Designing a minibinder for the copper-sensing repressor CsoR

The binder covers a mostly helical surface in the C-terminal half of the bacterial repressor CsoR, where hydrophobic side chains lie among lysines, asparagines and glutamines. A 93-residue minibinder, it meets this surface chiefly through helices 1 and 2.

Target sequence: MNEKKAKALLNFKKAQTHISKIMTMIENDEYCVDIMQQNLAVMGLLKSAQQSIMEGHLNSCFKDAMKTNDEDKQQKMIKEILVVSNWANR

Starting binder: SEEEEEEEREARSVFYVLEPFEKGLESLRADGVSDAKIGRIVLLIFRVLASHFGSPSIARELPEAIREAKVSGDALEVFRRLKRRIREALRRR

Computed backbone of the complex, before any changes:
């Protein structure tokens, strides 16, 4: 597991803990704005995890593919990054 | 109009898609990959983008960027110029 995937996993673990706290806050009928602020923190953690995974990919698999002379592999990798990046920015 | 909104949305998508590719190209250069190979990779990226996006503004910009990349000794700068042109087109909205 590369360093960037490990960083992403930590952020996912933090998000998981935060989601559990949100569910408890809902069960305790806590103030909605406080719940929404916690949800925004989760959204930030998920976004950071996604960025870490992309950084790791660009510095490993993407870079390795681009250094080959296999244009089909290069094109496939480029298309994969295109799809993920386009979808994430919706 | 709906056509104008879709064109703006597509241009914004292209702009954000260019960001990871720019970072990847910078990483390749930092590793010592030749300018000639970076140029071939940039051309491949542009062709994939052109096949995926078809709005009038993208159909105008990508053929020009492809022509520039074919003759430039610095294809990464051509890539950055395309990114700036799309950003500026979005601002005029």
């Amino acid at each position: 597991m590369n360093e960037k995937k490990a960083k992403a996993l930590l952020n996912f673990k933090k998000a998981q803990t935060h989601i559990s706290k949100i569910m408890t806050m809902i069960e305790n009928d806590e103030y909605c704005v406080d719940i929404m602020q916690q949800n925004l923190a989760v959204m930030g953690l998920l976004k950071s995890a996604q960025q870490s995974i992309m950084e790791g990919h660009l510095n490993s698999c993407f870079k390795d593919a681009m250094k080959t002379n296999d244009e089909d592999k290069q094109q496939k990798m480029i298309k994969e990054i295109l799809v993920v990046s386009n979808w994430a920015n919706r | 109009s709906e056509e104008e909104e879709e064109e703006e949305r597509e241009a914004r998508s292209v702009f954000y898609v260019l960001e990871p590719f720019e970072k990847g190209l910078e990483s390749l250069r930092a590793d010592g990959v030749s300018d000639a190979k970076i140029g071939r990779i940039v051309l491949l990226i542009f062709r994939v983008l052109a096949s995926h996006f078809g709005s009038p503004s993208i159909a105008r910009e990508l053929p020009e960027a492809i022509r520039e990349a074919k003759v430039s000794g610095d294809a990464l700068e051509v890539f950055r110029r395309l990114k700036r042109r799309i950003r500026e087109a979005l601002r005029r909205r």

All structures here are computer models, and all outcomes are predictions from them, not measurements. Each variant adds mutations to the incumbent, the best binder so far, and is judged against it.

1. Q: In helix 1, Phe21 packs against target Phe62, Ile78 and Ile81, while Lys23 and Gly24 graze target Leu58. Does predicted binding survive leucine in place of Phe21, histidine in place of Lys23 and arginine in place of Gly24? A: No, it weakens. Arg24 gains target Leu58 and Phe62 and a hydrogen bond to Asn59, but His23 makes no lasting contact and Leu21 keeps only Phe62. Losing the isoleucines is a plausible cause, though the mutations are not separated.

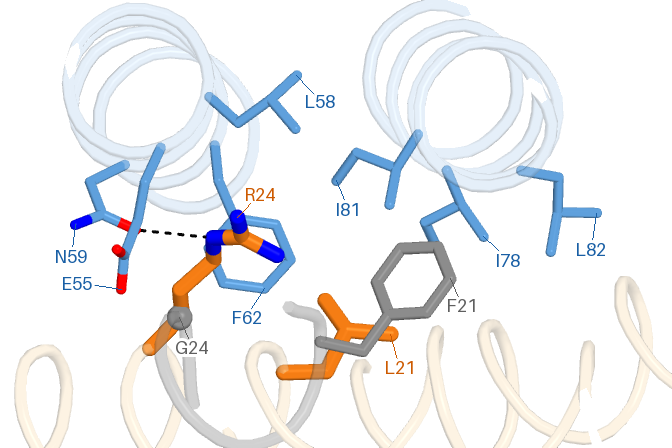
Leu21 and Arg24 near target Leu58, Asn59, Phe62, Ile78 and Ile81, with old side chains gray, new ones orange and target residues blue. Here and below, any dashes link polar atoms that lie close in one sampled model; the text follows the consensus of the predictions, so the two can differ.

2. Q: Phe21 spans target Phe62, Ile78 and Ile81. With glutamine in place of Phe21, is the variant predicted to be a worse binder than the incumbent? A: Yes, far worse. No reliable bound arrangement emerges. This lone mutation marks the position as important, probably because a flexible polar amide cannot replace a ring against hydrophobic side chains.

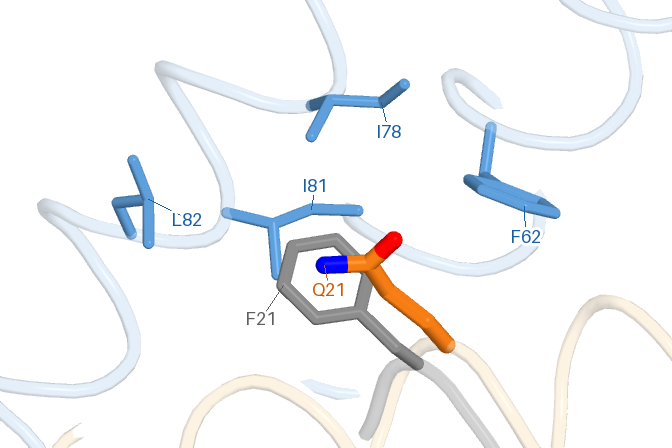
Glutamine in place of Phe21, with target Phe62, Ile78, Ile81 and Leu82.

3. Q: In helix 2, Leu44 touches target Glu71, Gln74, Gln75 and Ile78, and Ile45 also touches Ile78. Do phenylalanine in place of Leu44 and methionine in place of Ile45 reduce predicted affinity? A: Yes, greatly. The complex cannot be modelled with confidence. Crowding around Ile78 is possible, but neither mutation can be singled out.

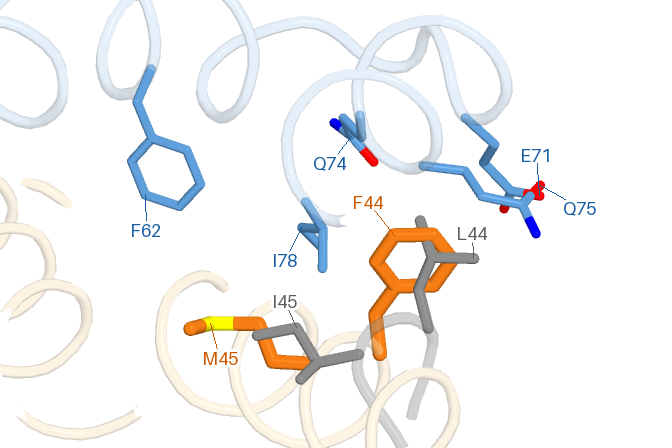
Phe44 and Met45 with target Phe62, Glu71, Gln74, Gln75 and Ile78.

4. Q: Along helix 1, Gly24 skims target Leu58 and Phe62, Leu28 rests on Lys63, Met66 and Lys67, and Asp31 forms salt bridges with both lysines. Any predicted penalty from aspartate in place of Gly24, valine in place of Leu28 and proline in place of Asp31? A: Yes, a large one, and the binder's placement becomes uncertain. All are suspects: aspartate brings charge near hydrophobic residues, valine has less reach, and proline removes a charge and disrupts helices.

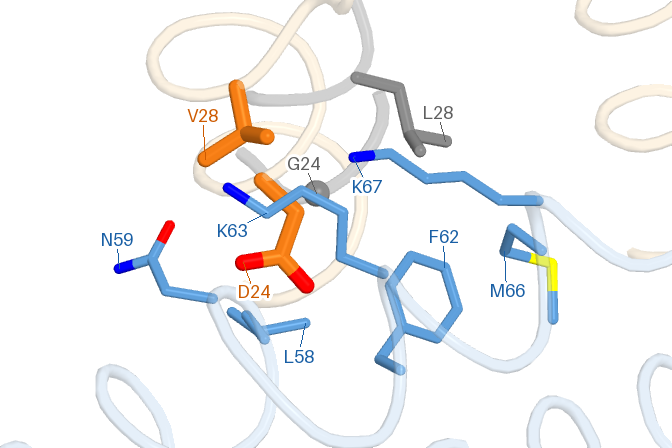
Val28 and Asp24, laid onto the earlier design's pose, with target Leu58, Phe62, Lys63, Met66 and Lys67.

5. Q: Val17 in helix 1 contacts target Leu82 and Ser85, and Val48 in helix 2 contacts Ile78 and Lys79. Does modelled binding withstand histidine in place of Val17 and tyrosine in place of Val48? A: No, it weakens sharply, leaving no trustworthy complex. Either ring may be too bulky for a site that held valine.

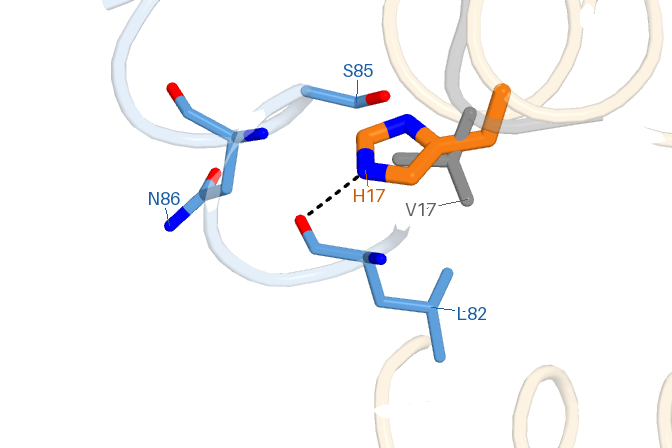
Histidine in place of Val17, with target Leu82, Ser85 and Asn86.

6. Q: Tyr16 in helix 1 leans on target Asn89, and Leu28 on Lys63, Met66 and Lys67. Is the binder expected to bind worse with asparagine in place of Tyr16 and methionine in place of Leu28? A: No, about the same, so the incumbent stays. Asn16 still touches Asn89. Met28 keeps Lys63 and Met66 but not Lys67, whose backbone also loses a hydrogen bond from binder Lys37. The replacements apparently preserve enough packing.

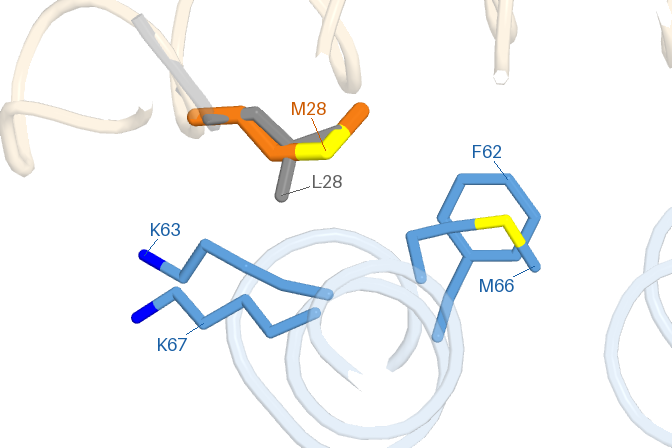
Methionine in place of Leu28, with target Phe62, Lys63, Met66 and Lys67.

7. Q: Val17 lies against target Leu82 and Ser85, and Pro20, a helical turn away, against Met54 and Ile81. Do alanine in place of Val17 and tryptophan in place of Pro20 lower computed affinity? A: No, they raise it, and both enter the incumbent. Trp20 spreads across target Gln51, Met54, Glu55 and Leu58. Target Ser85 gains a backbone hydrogen bond with Ala17 and, like Ala88, contact with binder Tyr16. The broad indole probably covers hydrophobic surface that proline cannot, while alanine may allow a closer approach; their shares are unknown.

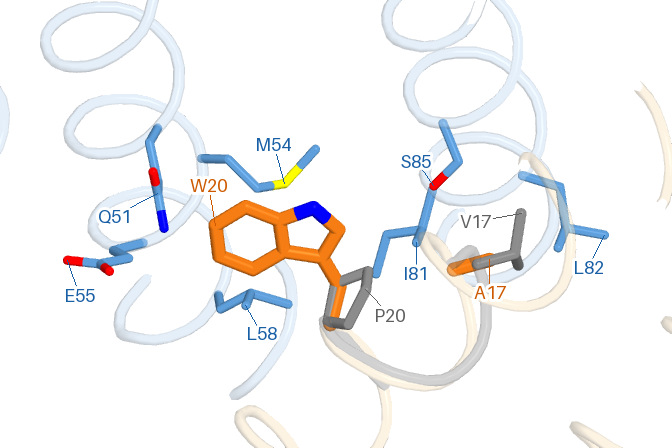
Trp20 and Ala17 with target Gln51, Met54, Glu55, Leu58, Leu82 and Ser85.

8. Q: Ser27 in helix 1 hydrogen-bonds to target Asn59 and Lys63, and Val33 in the following loop touches Lys67. Any computed cost to tryptophan in place of Ser27 and tyrosine in place of Val33? A: Yes, a penalty. Trp27 trades the hydrogen bonds for packing on target Leu58 and Asn59, and Tyr33 only brushes the target. Binder Phe21 loses Phe62, and binder Leu28 and Asp31 stop packing on Lys67. The added bulk may unsettle neighbouring contacts.

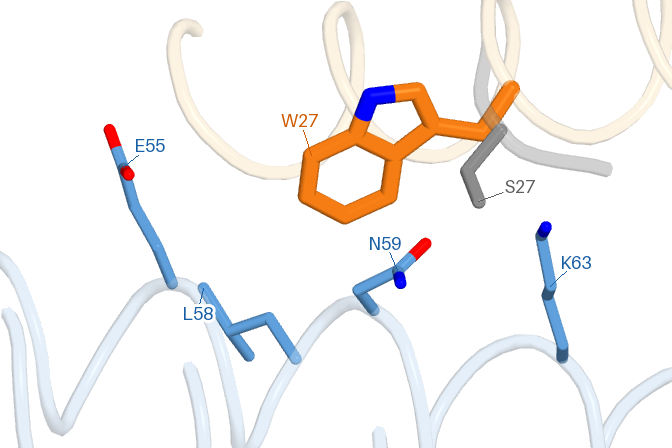
Tryptophan in place of Ser27, with target Glu55, Leu58, Asn59 and Lys63.

9. Q: Phe53, in the loop after helix 2, rests on target Leu82. Does predicted binding survive tyrosine in place of Phe53? A: Yes, intact but no better, and the incumbent stays. Tyr53 touches the same leucine, suggesting that the shared ring supplies the contact.

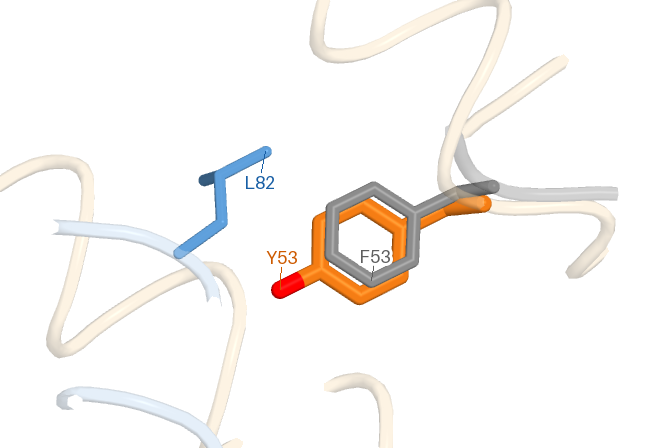
Tyrosine in place of Phe53, with target Leu82.

10. Q: Phe21 now contacts target Phe62, Ile78, Ile81 and Leu82, and Val48 contacts Gln75, Ile78 and Lys79. Do tyrosine in place of Phe21 and glutamine in place of Val48 make a worse binder in the model? A: No, a comparable one, and neither is kept. Tyr21 loses Phe62 and Leu82 but holds both isoleucines and hydrogen-bonds to the Ile78 backbone. Gln48 retains Ile78 and Lys79. Given the earlier leucine and glutamine results, an aromatic ring seems to be what position 21 needs.

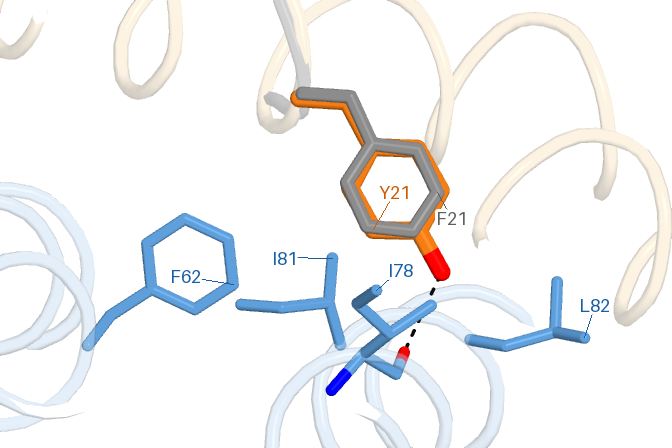
Tyrosine in place of Phe21, with target Phe62, Ile78, Ile81 and Leu82.

11. Q: Val48 sits against target Gln75, Ile78 and Lys79. Does leucine in place of Val48 reduce predicted affinity? A: No, it leaves it about as is, and valine stays. Leu48 touches the same residues, so its extra carbon apparently finds little new to cover.

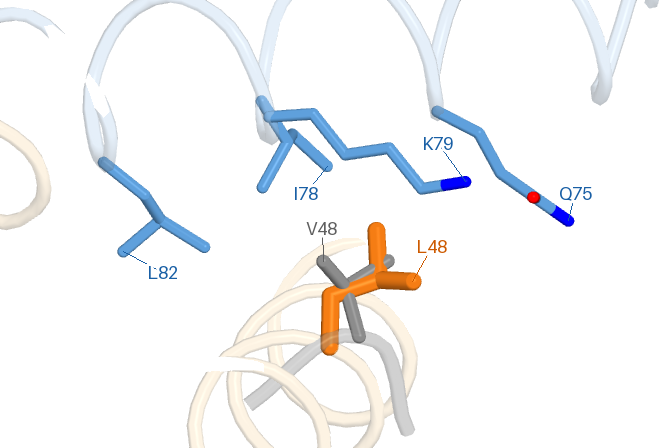
Leucine in place of Val48, with target Gln75, Ile78, Lys79 and Leu82.

12. Q: Lys23 grazes target Glu55 and Leu58, Ser27 hydrogen-bonds to Asn59 and Lys63, and Val48 touches Gln75, Ile78 and Lys79. Any predicted penalty from isoleucine in place of Lys23, glycine in place of Ser27 and leucine in place of Val48? A: None; it's a bonus, and all three are carried forward. Ile23 packs on Leu58, Gly27 skims Lys63, and Leu48 keeps Gln75 and Ile78. Binder Arg9 and Arg12 gain hydrogen bonds to target Asn89, and Ser13 to Ser85, while Ala17 loses its own. Since leucine alone was neutral, the helix 1 mutations are likelier contributors, perhaps through the hydrophobic pairing of Ile23 with Leu58.

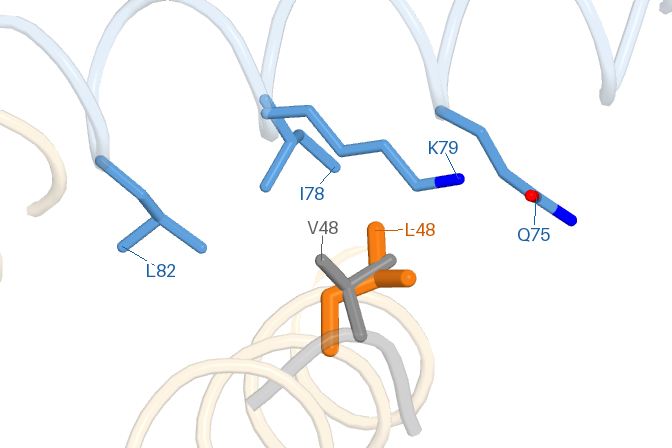
Leucine in place of Val48, with target Gln75, Ile78, Lys79 and Leu82.

13. Q: Trp20 now hydrogen-bonds to target Gln51 and covers Met54, Leu58, Ile81, Val84, Ser85 and Ala88, while Leu48 touches Gln75 and Ile78. Does computed binding hold up with phenylalanine in place of Trp20 and valine in place of Leu48? A: No, it weakens. Phe20 gives up Gln51, Val84 and Ala88, while Val48 regains Lys79. Valine and leucine were interchangeable in variant 11, so suspicion falls on the smaller ring, which lacks the indole's hydrogen-bond donor.

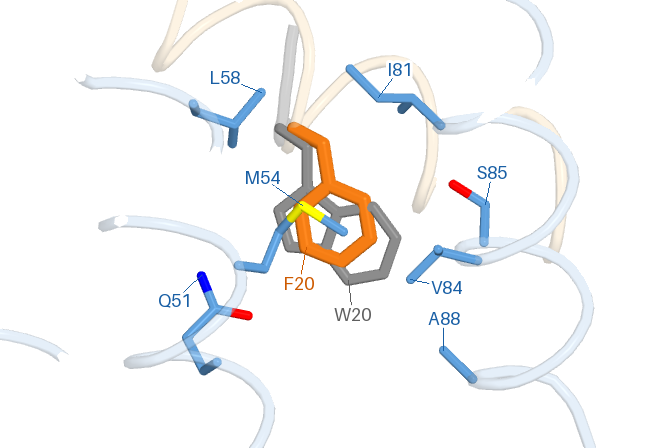
Phenylalanine in place of Trp20, with target Gln51, Met54, Leu58, Ile81, Val84, Ser85 and Ala88.

14. Q: In this incumbent, Phe53 only brushes target Leu82, Ser85 and Asn86. Is the binder predicted to be worse with tyrosine in place of Phe53? A: No, it is about the same, and the mutation is dropped. Tyr53 hydrogen-bonds to Asn86, but binder Ser13 stops packing there and Tyr16 loses target Ala88. These changes may cancel out.

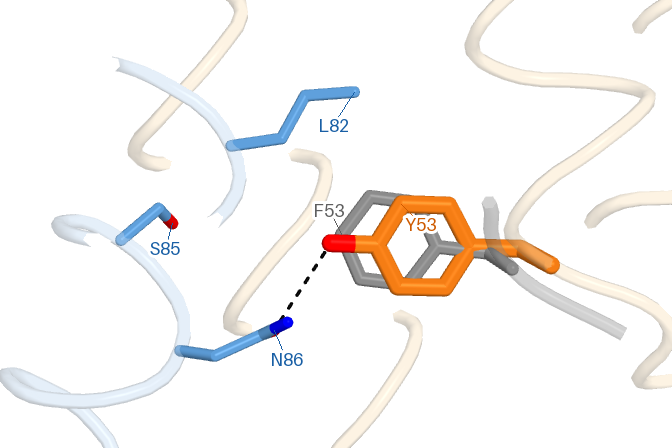
Tyrosine in place of Phe53, with target Leu82, Ser85 and Asn86.

15. Q: In helix 2, Leu44 meets target Gln74, Gln75 and Ile78, and His52 packs on Leu82 and hydrogen-bonds to Asn86. Do threonine in place of Leu44 and tyrosine in place of His52 lower modelled affinity? A: No, it stays about level, and the incumbent stands. Thr44 keeps only Ile78, while Tyr52 packs on target Leu82, Val83 and Asn86. Binder Arg9, Arg12 and Ser13 lose hydrogen bonds and Ala17 regains one. Wider packing at position 52 may offset the losses.

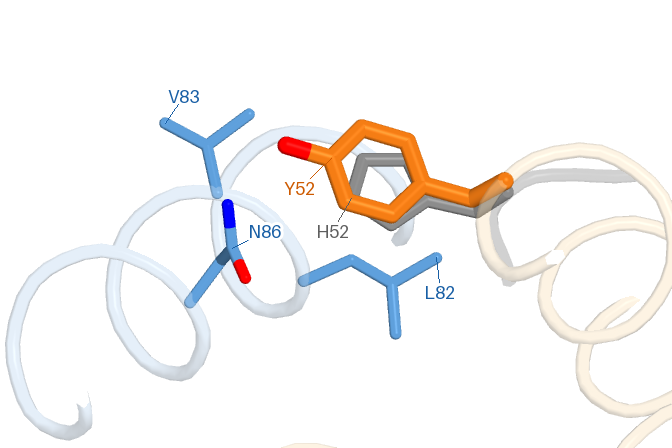
Tyrosine in place of His52, with target Leu82, Val83 and Asn86.

16. Q: Arg9, early in helix 1, makes a backbone hydrogen bond with target Asn89. Any expected penalty from leucine in place of Arg9? A: None, and no bonus either, so arginine stays. Leu9 scarcely reaches Asn89, which suggests that this peripheral bond contributes little.

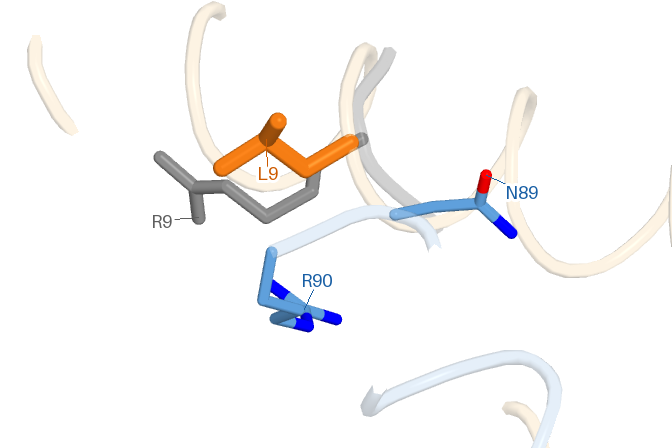
Leucine in place of Arg9, with target Asn89 and Arg90.

17. Q: Arg9 bonds to target Asn89, Gly24 skims Leu58, Phe62 and Lys63, and Leu44 contacts Gln74, Gln75 and Ile78. Does predicted binding survive aspartate in place of Arg9, tryptophan in place of Gly24 and tyrosine in place of Leu44? A: No, it weakens greatly. The binder shifts, and Asp9 has no stable partner. Trp24 covers target Leu58, Asn59 and Phe62, while Tyr44 leaves Ile78 for Phe62, Ala65 and Met66 and hydrogen-bonds to Gln74. Binder Arg12 and Ser13 lose hydrogen bonds. The rings may force the binder out of position, though no mutation is isolated.

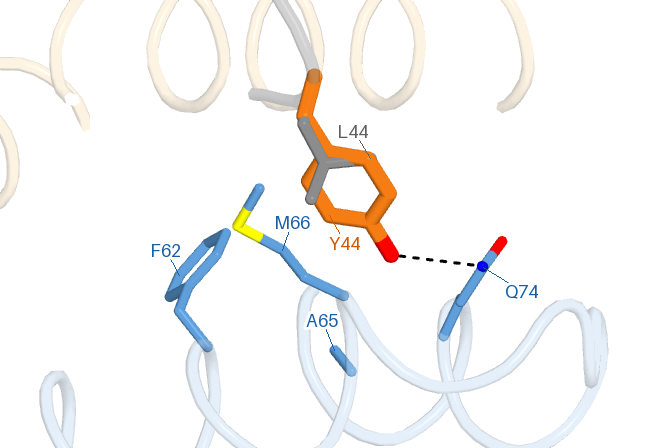
Tyrosine in place of Leu44, with the old binder laid onto the new pose, beside target Phe62, Ala65, Met66 and Gln74.

18. Q: Tyr16 lies against target Ala88 and Asn89. With threonine in place of Tyr16, is the variant predicted to bind worse than the incumbent? A: No, it is predicted to bind better, and it takes over. Thr16 packs on target Ser85 and hydrogen-bonds to Asn89, which loses its bonds from binder Arg9, Arg12 and Ser13 but gains packing from Arg12. A short hydroxyl side chain seems to suit this polar spot. Asparagine brought no gain in variant 6, though in a different context, so polarity alone may not suffice.

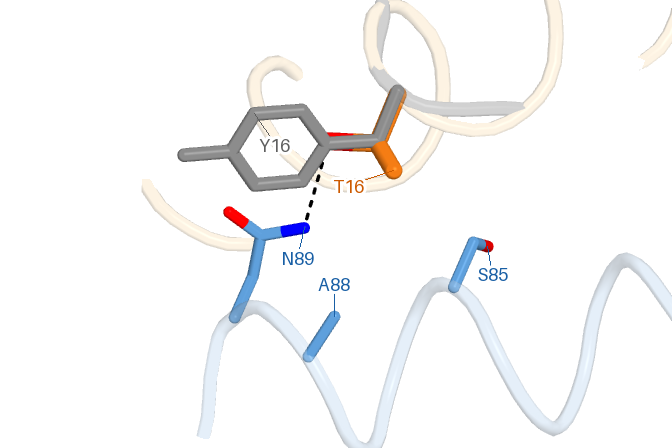
Threonine in place of Tyr16, with target Ser85, Ala88 and Asn89.

Variant 18 is the best overall, with a confidently modelled interface and far better predicted binding than the start. It carries Thr16, Ala17, Trp20, Ile23, Gly27 and Leu48.

Final binder: SEEEEEEEREARSVFTALEWFEIGLEGLRADGVSDAKIGRIVLLIFRLLASHFGSPSIARELPEAIREAKVSGDALEVFRRLKRRIREALRRR

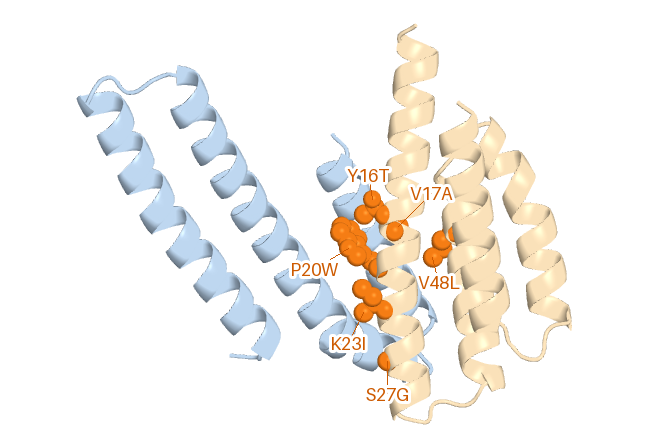
The final complex, with the target pale blue, the binder pale orange and side chains that differ from the start as orange spheres.

The predictions favor aromatic anchors on helix 1: tryptophan at binder position 20, across target Met54, Leu58 and Val84 and bonded to Gln51, and phenylalanine or tyrosine at 21, against Ile78 and Ile81. They also favor threonine at 16, facing target Ser85 and Asn89. Alanine at 17, isoleucine at 23 and glycine at 27 have support only in combination with other mutations.

The best model retains Leu28 and Asp31 against target Lys63 and Lys67, Lys37 bonded to the neighbouring loop, Ile41 on Met66, and aliphatic residues at 44, 45 and 48 around Ile78. Binder positions 9, 48, 52 and 53 tolerate some substitution without predicted gain.

The clearest thing to avoid is glutamine in place of the ring at 21. Replacing Gly24, introducing proline at 31, or putting rings at 17, 27, 33, 44 or 48 also accompanies weaker predicted binding, although always alongside other mutations.